The target is a helix-turn-helix transcriptional regulator from the TACK group of archaea, or possibly one domain of it. The site is a mostly helical surface of mixed hydrophobic and charged side chains, bordered by a short loop.

Target sequence: MQSQSSIEEGKNIKKPQKAGIFEENGVLYVNGDEYIIRVTSALANSTRLFILKYIKEHESDVGEIADLIKQSKANASAQIKKLEEAGLIRTTYKPGQRGVKKITVSNVKQIVINLE

Starting binder, a nanobody: QVQLQESGGGLVQAGDSLRLSCAASGRNFEFYVLGWFRQAPGKEREFVAASLLQTYYADSVKGRFTISRNNAKNTVYLQMNSLKPEDTAVYYCVAVEGRKGYDPSDPSSYDYWGQGTQVTVSS

Residues are numbered sequentially along each chain, not by an antibody scheme. All structures and effects on binding here are computed, not measured in a laboratory. Each trial alters the baseline, the best design so far.

## Trial 1

Problem: Binder Phe31 in CDR1 packs against target Phe50, Lys53 and Tyr54, while Tyr102 in CDR3 rests on target Lys70 and hydrogen-bonds to it through its own backbone. What do Phe31Asn and Tyr102Gln do?

Solution: The pair is predicted to be deleterious, and no reliable pose emerges. Two aromatic rings become smaller amides, probably costing packing surface, though neither swap is isolated.

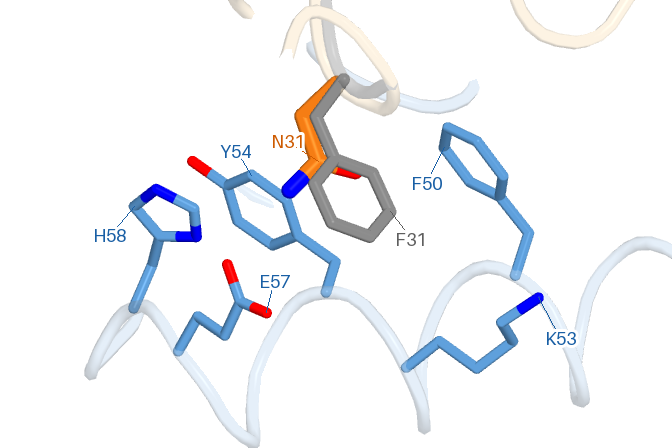
Phe31Asn overlaid on the earlier pose near target Phe50, Lys53 and Tyr54, with the old side chain gray, the new one orange and target residues blue. Each close-up shows one of several predicted models, with close polar atoms joined by dashes; the text counts only contacts that most of the models share.

## Trial 2

Problem: Binder Asn28 in CDR1 has no consistent target contact. How does Asn28Tyr fare?

Solution: It is predicted to destabilize the complex, leaving the binder's placement uncertain. The contacts do not explain why.

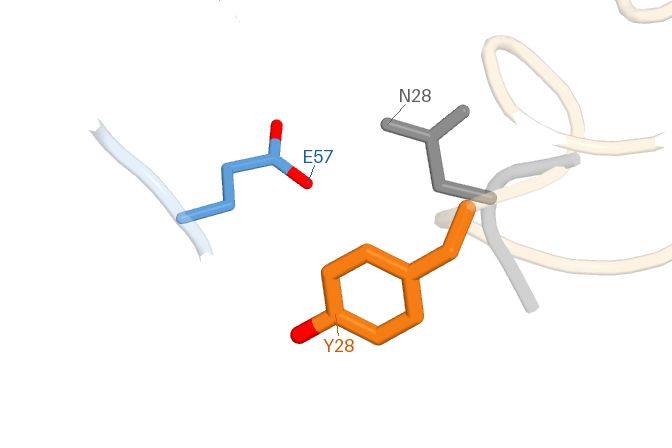
Asn28Tyr near target Glu57.

## Trial 3

Problem: Binder Phe31 lies against target Phe50, Lys53 and Tyr54. What follows from Phe31Leu?

Solution: This swap is predicted to be deleterious, with no dependable pose. Leucine is also hydrophobic, so the patch probably needs the size and flat face of a phenyl ring.

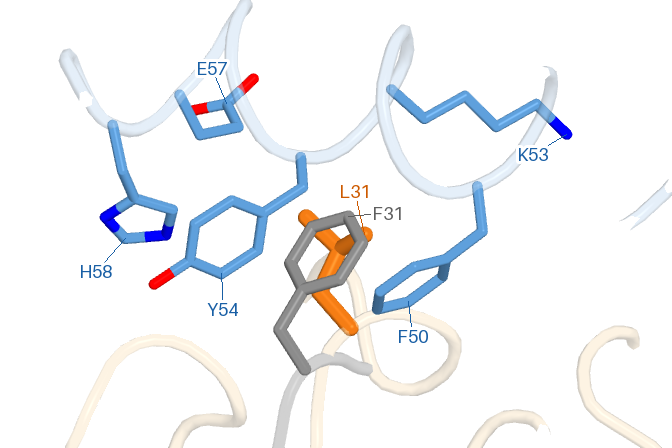
Phe31Leu near target Phe50, Lys53 and Tyr54.

## Trial 4

Problem: Binder Tyr56 in CDR2 grazes target Lys70, and Gly98 in CDR3 grazes target Asp67 and Leu68. What about Tyr56Leu with Gly98Ser?

Solution: Together they are predicted to destabilize the complex, and the pose is unresolved. Such faint original contacts say little about which swap is responsible.

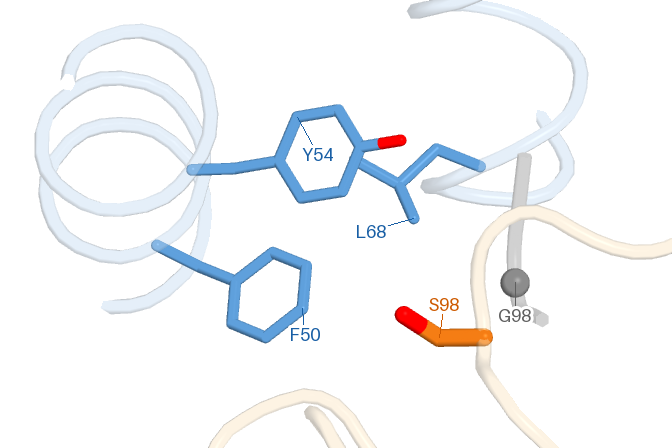
Gly98Ser near target Phe50, Tyr54 and Leu68.

## Trial 5

Problem: Binder Gly98 only brushes target Asp67 and Leu68. What does Gly98Arg do alone?

Solution: The effect is predicted to be deleterious, without a trustworthy pose. Arginine could in principle pair with the aspartate, but its long, charged side chain may fit poorly beside the leucine.

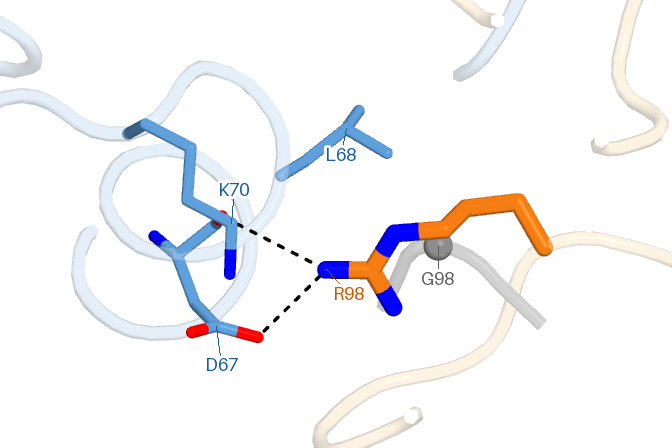
Gly98Arg near target Asp67, Leu68 and Lys70.

## Trial 6

Problem: Binder Leu53 in CDR2 packs against target Thr47, Phe50 and Ile69. Binder Tyr56 skims target Lys70, and Arg99 in CDR3 leans on target Tyr54. How do Leu53Val, Tyr56Asn and Arg99Pro fare?

Solution: The trio is predicted to destabilize the complex, and no clear pose forms. Each side chain shrinks, and proline may constrain CDR3, but the effects cannot be separated.

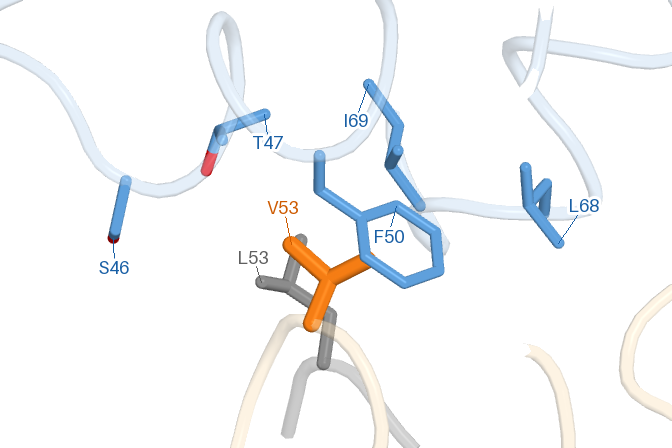
Leu53Val near target Thr47, Phe50 and Ile69.

## Trial 7

Problem: Binder Gln54 in CDR2 hydrogen-bonds to the backbone of target Ile69, while Gly98 brushes target Asp67 and Leu68. What comes of Gln54Phe with Gly98Asn?

Solution: They are predicted to be deleterious, leaving the pose in doubt. A phenyl side chain cannot make glutamine's hydrogen bond, a plausible cost, although Asn98 may contribute too.

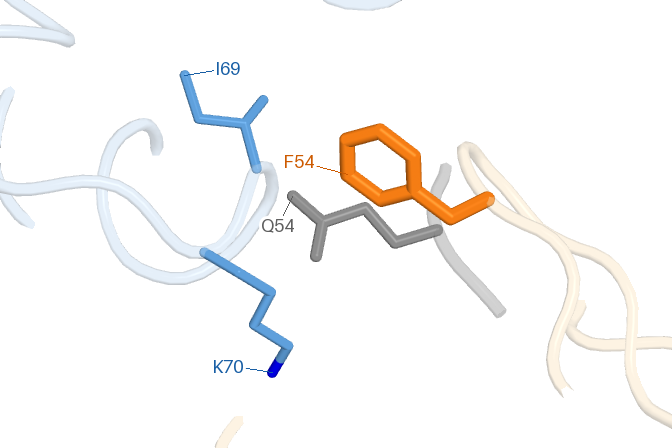
Gln54Phe near target Ile69 and Lys70.

## Trial 8

Problem: Binder Glu30 in CDR1 forms a salt bridge with target Lys53, whereas Lys100 and Asp111 in CDR3 have no lasting target contact. What do Glu30Tyr, Lys100Met and Asp111Ala do?

Solution: The combination is predicted to stabilize the complex and becomes the baseline. Tyr30 packs against target Phe50 and Lys53, while Met100 and Ala111 make no lasting contact. Binder Phe31 now reaches target Glu57, Arg99 reaches target His58, and Tyr102 hydrogen-bonds to the backbone of target Leu68. Ring packing may be worth more than the salt bridge, but the three swaps share the credit.

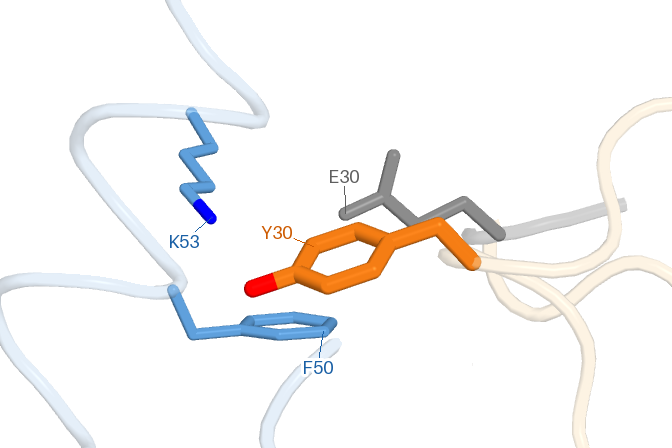
Glu30Tyr near target Phe50 and Lys53.

## Trial 9

Problem: Binder Phe31 now contacts target Phe50, Lys53, Tyr54 and Glu57. What is the effect of Phe31Pro?

Solution: It is predicted to be strongly deleterious, with no reliable pose. Like leucine, proline lacks the aromatic face, and it may also distort CDR1.

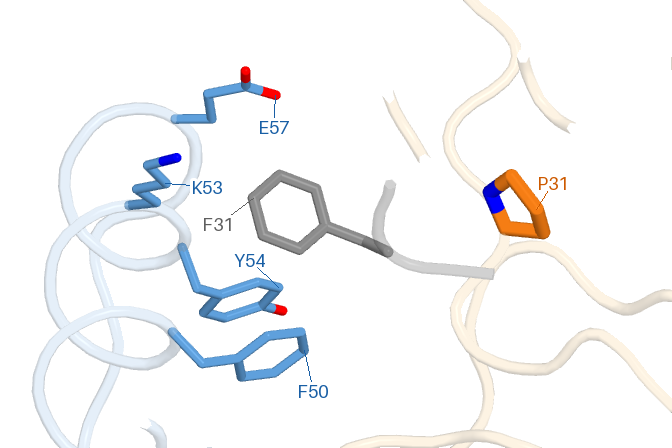
Phe31Pro overlaid on the earlier pose near target Phe50, Lys53, Tyr54 and Glu57.

## Trial 10

Problem: Binder Leu53 sits against target Thr47, Phe50 and Ile69, Gly98 grazes target Leu68, and Arg99 packs against target Tyr54 and His58. How do Leu53Trp, Gly98Val and Arg99Tyr fare?

Solution: These swaps are predicted to destabilize the complex. Trp53 keeps leucine's partners and adds target Gln71, Val98 packs against target Leu68, and Tyr99 merely skims target Asp67 and Leu68. Binder Met100 gains target Glu64 and Asp67, and the Gly101 backbone bonds to that aspartate. However, binder Gln54 loses its hydrogen bond to target Ile69, perhaps displaced by the neighboring tryptophan. New contacts need not outweigh lost ones.

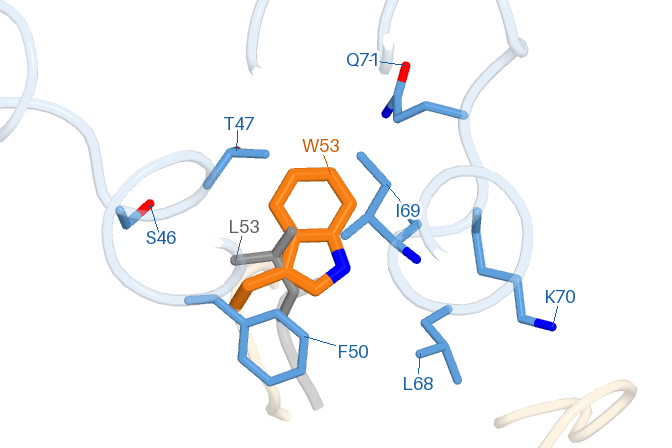
Leu53Trp near target Thr47, Phe50, Ile69 and Gln71.

## Trial 11

Problem: Binder Asn28 has no regular target partner, and Leu53 contacts target Thr47, Phe50 and Ile69. What about Asn28Gly with Leu53Val?

Solution: The pair is predicted to be beneficial and is carried forward. Val53 retains the same partners and Gly28 gains none, so contacts do not explain the result. Glycine may ease a turn in CDR1.

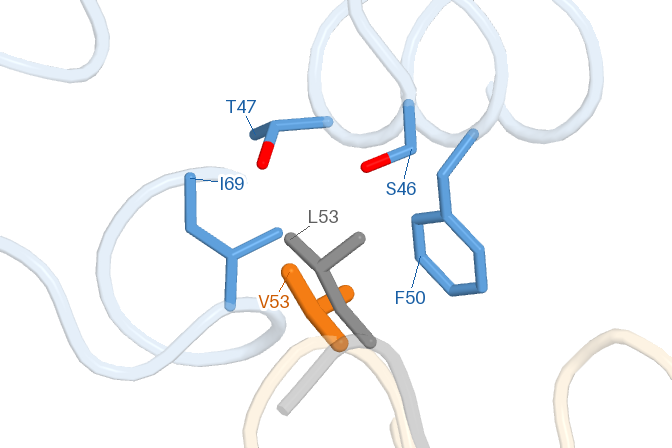
Leu53Val near target Thr47, Phe50 and Ile69.

## Trial 12

Problem: Binder Gly101 in CDR3 brushes target Asp67. Binder Tyr102 hydrogen-bonds to the backbone of target Leu68, and both packs against and backbone-bonds to target Lys70. What do Gly101Ala and Tyr102Phe do?

Solution: They are predicted to destabilize the complex greatly, and the pose is unresolved. Phenylalanine lacks the hydroxyl that presumably bonds to Leu68, and alanine may restrict a bend that glycine allows. Either could be responsible.

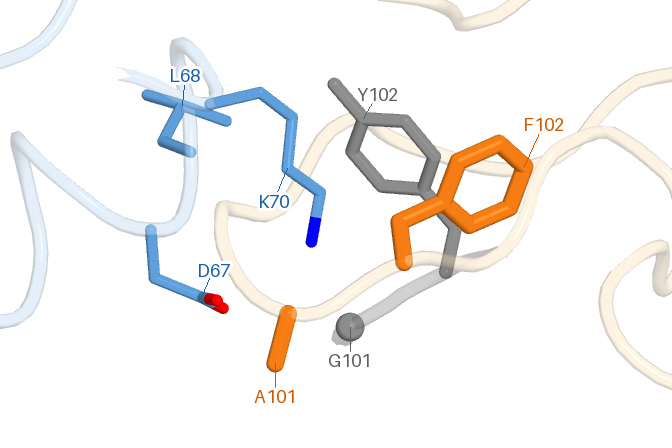
Tyr102Phe and Gly101Ala overlaid on the earlier pose near target Asp67, Leu68 and Lys70.

## Trial 13

Problem: Binder Val53 packs against target Thr47, Phe50 and Ile69, and Gly98 grazes target Leu68. What follows from Val53Leu with Gly98Ile?

Solution: The pair is predicted to stabilize the complex, giving a new baseline. Leu53 keeps the same partners, while Ile98 packs against target Phe50, Tyr54 and Leu68. Binder Met100 settles on target Glu64 and Asp67, the Gly101 backbone bonds to that aspartate, and Arg99 leaves target Tyr54 and His58. Isoleucine plausibly fills a hydrophobic gap that serine, asparagine and arginine suit poorly and valine only partly spans, though it is not tested alone.

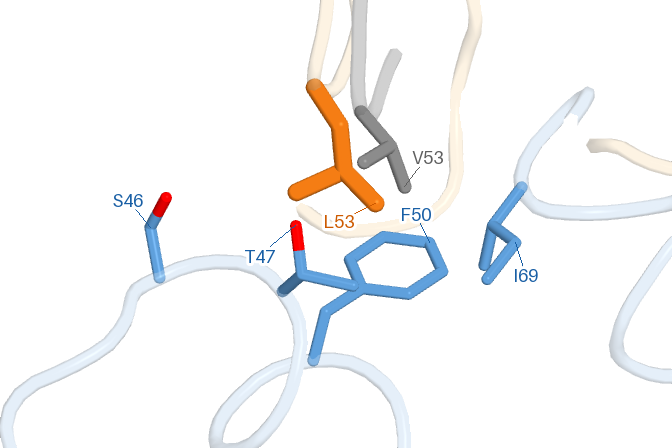
Val53Leu near target Thr47, Phe50 and Ile69.

## Trial 14

Problem: Binder Val96, at the base of CDR3, makes no consistent target contact. How does Val96Leu fare?

Solution: It is predicted to be beneficial and joins the baseline. Leu96 also stays off the target, so any effect is probably indirect, perhaps through better support for the loop.

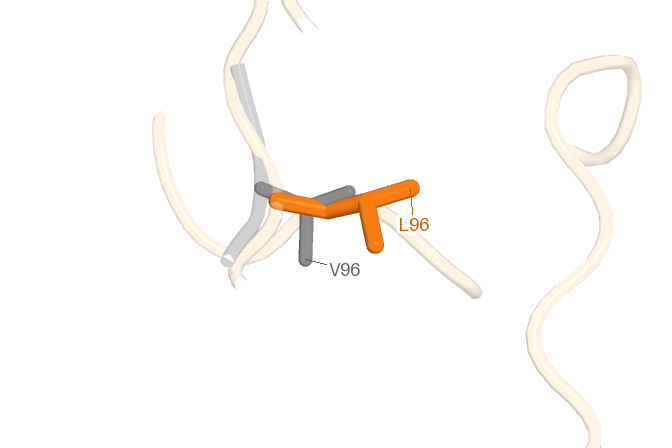
Val96Leu, with no target residue close enough to be drawn.

## Trial 15

Problem: Binder Ile98 contacts target Phe50, Tyr54 and Leu68, while Arg99 skims target Asp67 and Leu68. What do Ile98Val and Arg99Trp do?

Solution: The result is predicted to be highly deleterious, with no credible pose. Valine may underfill the gap, as trial 10 hints, and tryptophan may crowd the loop.

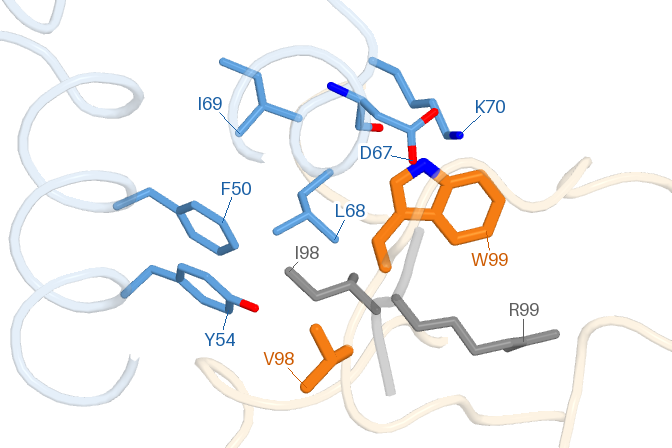
Ile98Val and Arg99Trp overlaid on the earlier pose near target Phe50, Tyr54, Asp67 and Leu68.

## Trial 16

Problem: Binder Tyr30 lies against target Phe50 and Lys53, and Arg99 lightly touches target Asp67 and Leu68. What about Tyr30Ile with Arg99Pro?

Solution: These are predicted to destabilize the complex sharply, leaving placement uncertain. Losing the ring may weaken packing, while proline, also present in trial 6, may bend CDR3 unfavorably.

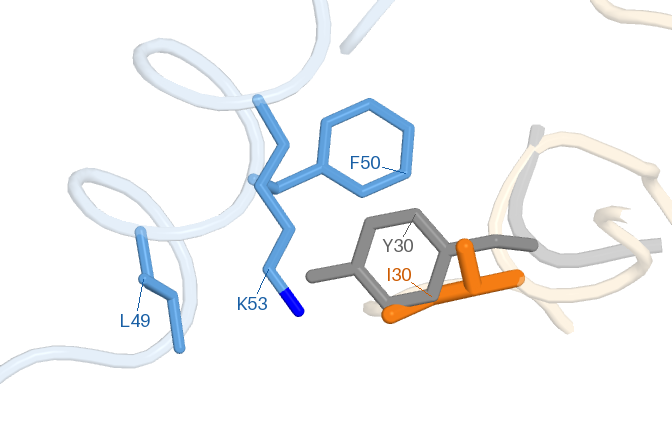
Tyr30Ile overlaid on the earlier pose near target Leu49, Phe50 and Lys53.

## Trial 17

Problem: Binder Tyr56 grazes target Lys70, and the Gly101 backbone hydrogen-bonds to target Asp67. How do Tyr56Asp and Gly101Trp fare?

Solution: The pair is predicted to be severely deleterious, and no dependable pose appears. Any attraction between aspartate and lysine is evidently not enough. Tryptophan may not fit where the backbone approaches the target so closely.

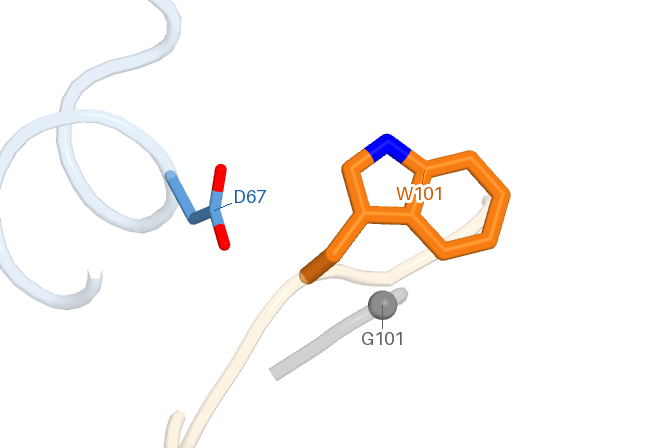
Gly101Trp near target Asp67.

## Trial 18

Problem: Binder Gly101 bonds through its backbone to target Asp67, and Tyr102 packs against and hydrogen-bonds with target Leu68 and Lys70. What comes of Gly101Leu with Tyr102Asp?

Solution: They are predicted to destabilize the complex greatly, without a clear pose. Aspartate lacks tyrosine's reach and packing surface, and leucine may obstruct the backbone's approach. The two costs cannot be separated.

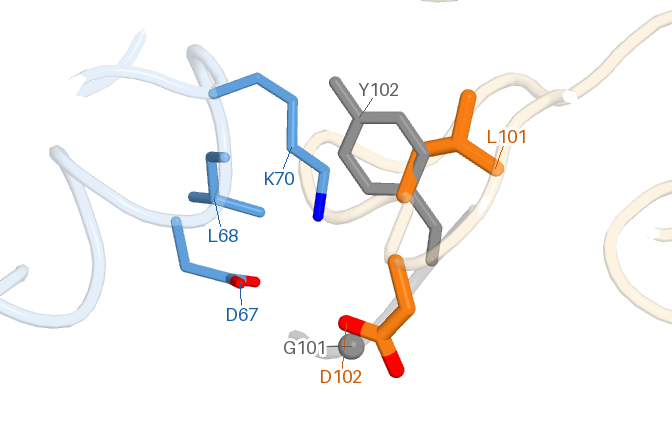
Tyr102Asp and Gly101Leu overlaid on the earlier pose near target Asp67, Leu68 and Lys70.

## Trial 19

Problem: Binder Phe31 packs against target Phe50, Lys53 and Tyr54, and Ile98 against target Phe50, Tyr54 and Leu68. What do Phe31Tyr and Ile98Thr do?

Solution: The swaps are predicted to be strongly deleterious, and the pose is unreliable. Each brings a hydroxyl to a largely hydrophobic patch, where burial without a partner could be costly. Threonine is also smaller than isoleucine.

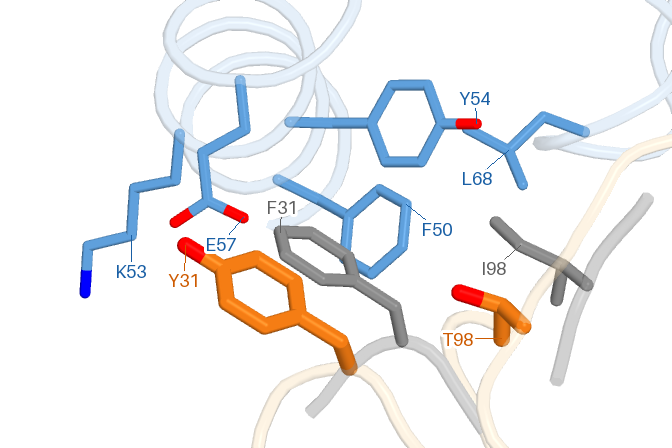
Phe31Tyr and Ile98Thr near target Phe50, Lys53, Tyr54 and Leu68.

## The resulting design

The best design is the one from trial 14, carrying Asn28Gly, Glu30Tyr, Val96Leu, Gly98Ile, Lys100Met and Asp111Ala. It is predicted to form a far more stable complex than the start, with a confidently modelled interface.

Final sequence: QVQLQESGGGLVQAGDSLRLSCAASGRGFYFYVLGWFRQAPGKEREFVAASLLQTYYADSVKGRFTISRNNAKNTVYLQMNSLKPEDTAVYYCVALEIRMGYDPSDPSSYAYWGQGTQVTVSS

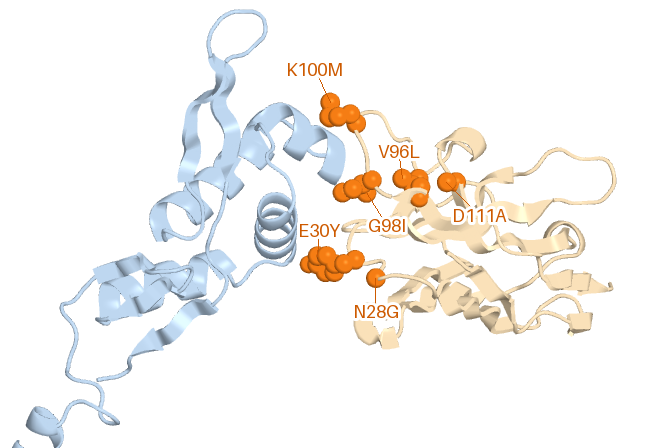
The whole final complex, with the target pale blue, the binder pale orange and side chains that differ from the start as orange spheres.

The predictions favor hydrophobic cover around target Phe50, Tyr54 and Leu68. On the binder, that means tyrosine at 30, phenylalanine at 31 and isoleucine at 98, with Leu52 also against target Phe50. Binder position 53 suits leucine or valine against target Thr47, Phe50 and Ile69.

Along target Asp67 to Lys70, the predictions favor hydrogen bonds from binder Gln54, the Gly101 backbone and Tyr102, with Met100 resting on target Glu64 and Asp67. Away from the interface, they favor leucine at binder position 96.

They disfavor leucine or proline at binder position 31, tyrosine at 28 and arginine at 98. Evidence from combined swaps also cautions against smaller or polar replacements for Ile98, proline at 99, tryptophan at 53, any side chain at 101, and replacing Gln54, Tyr56 or Tyr102.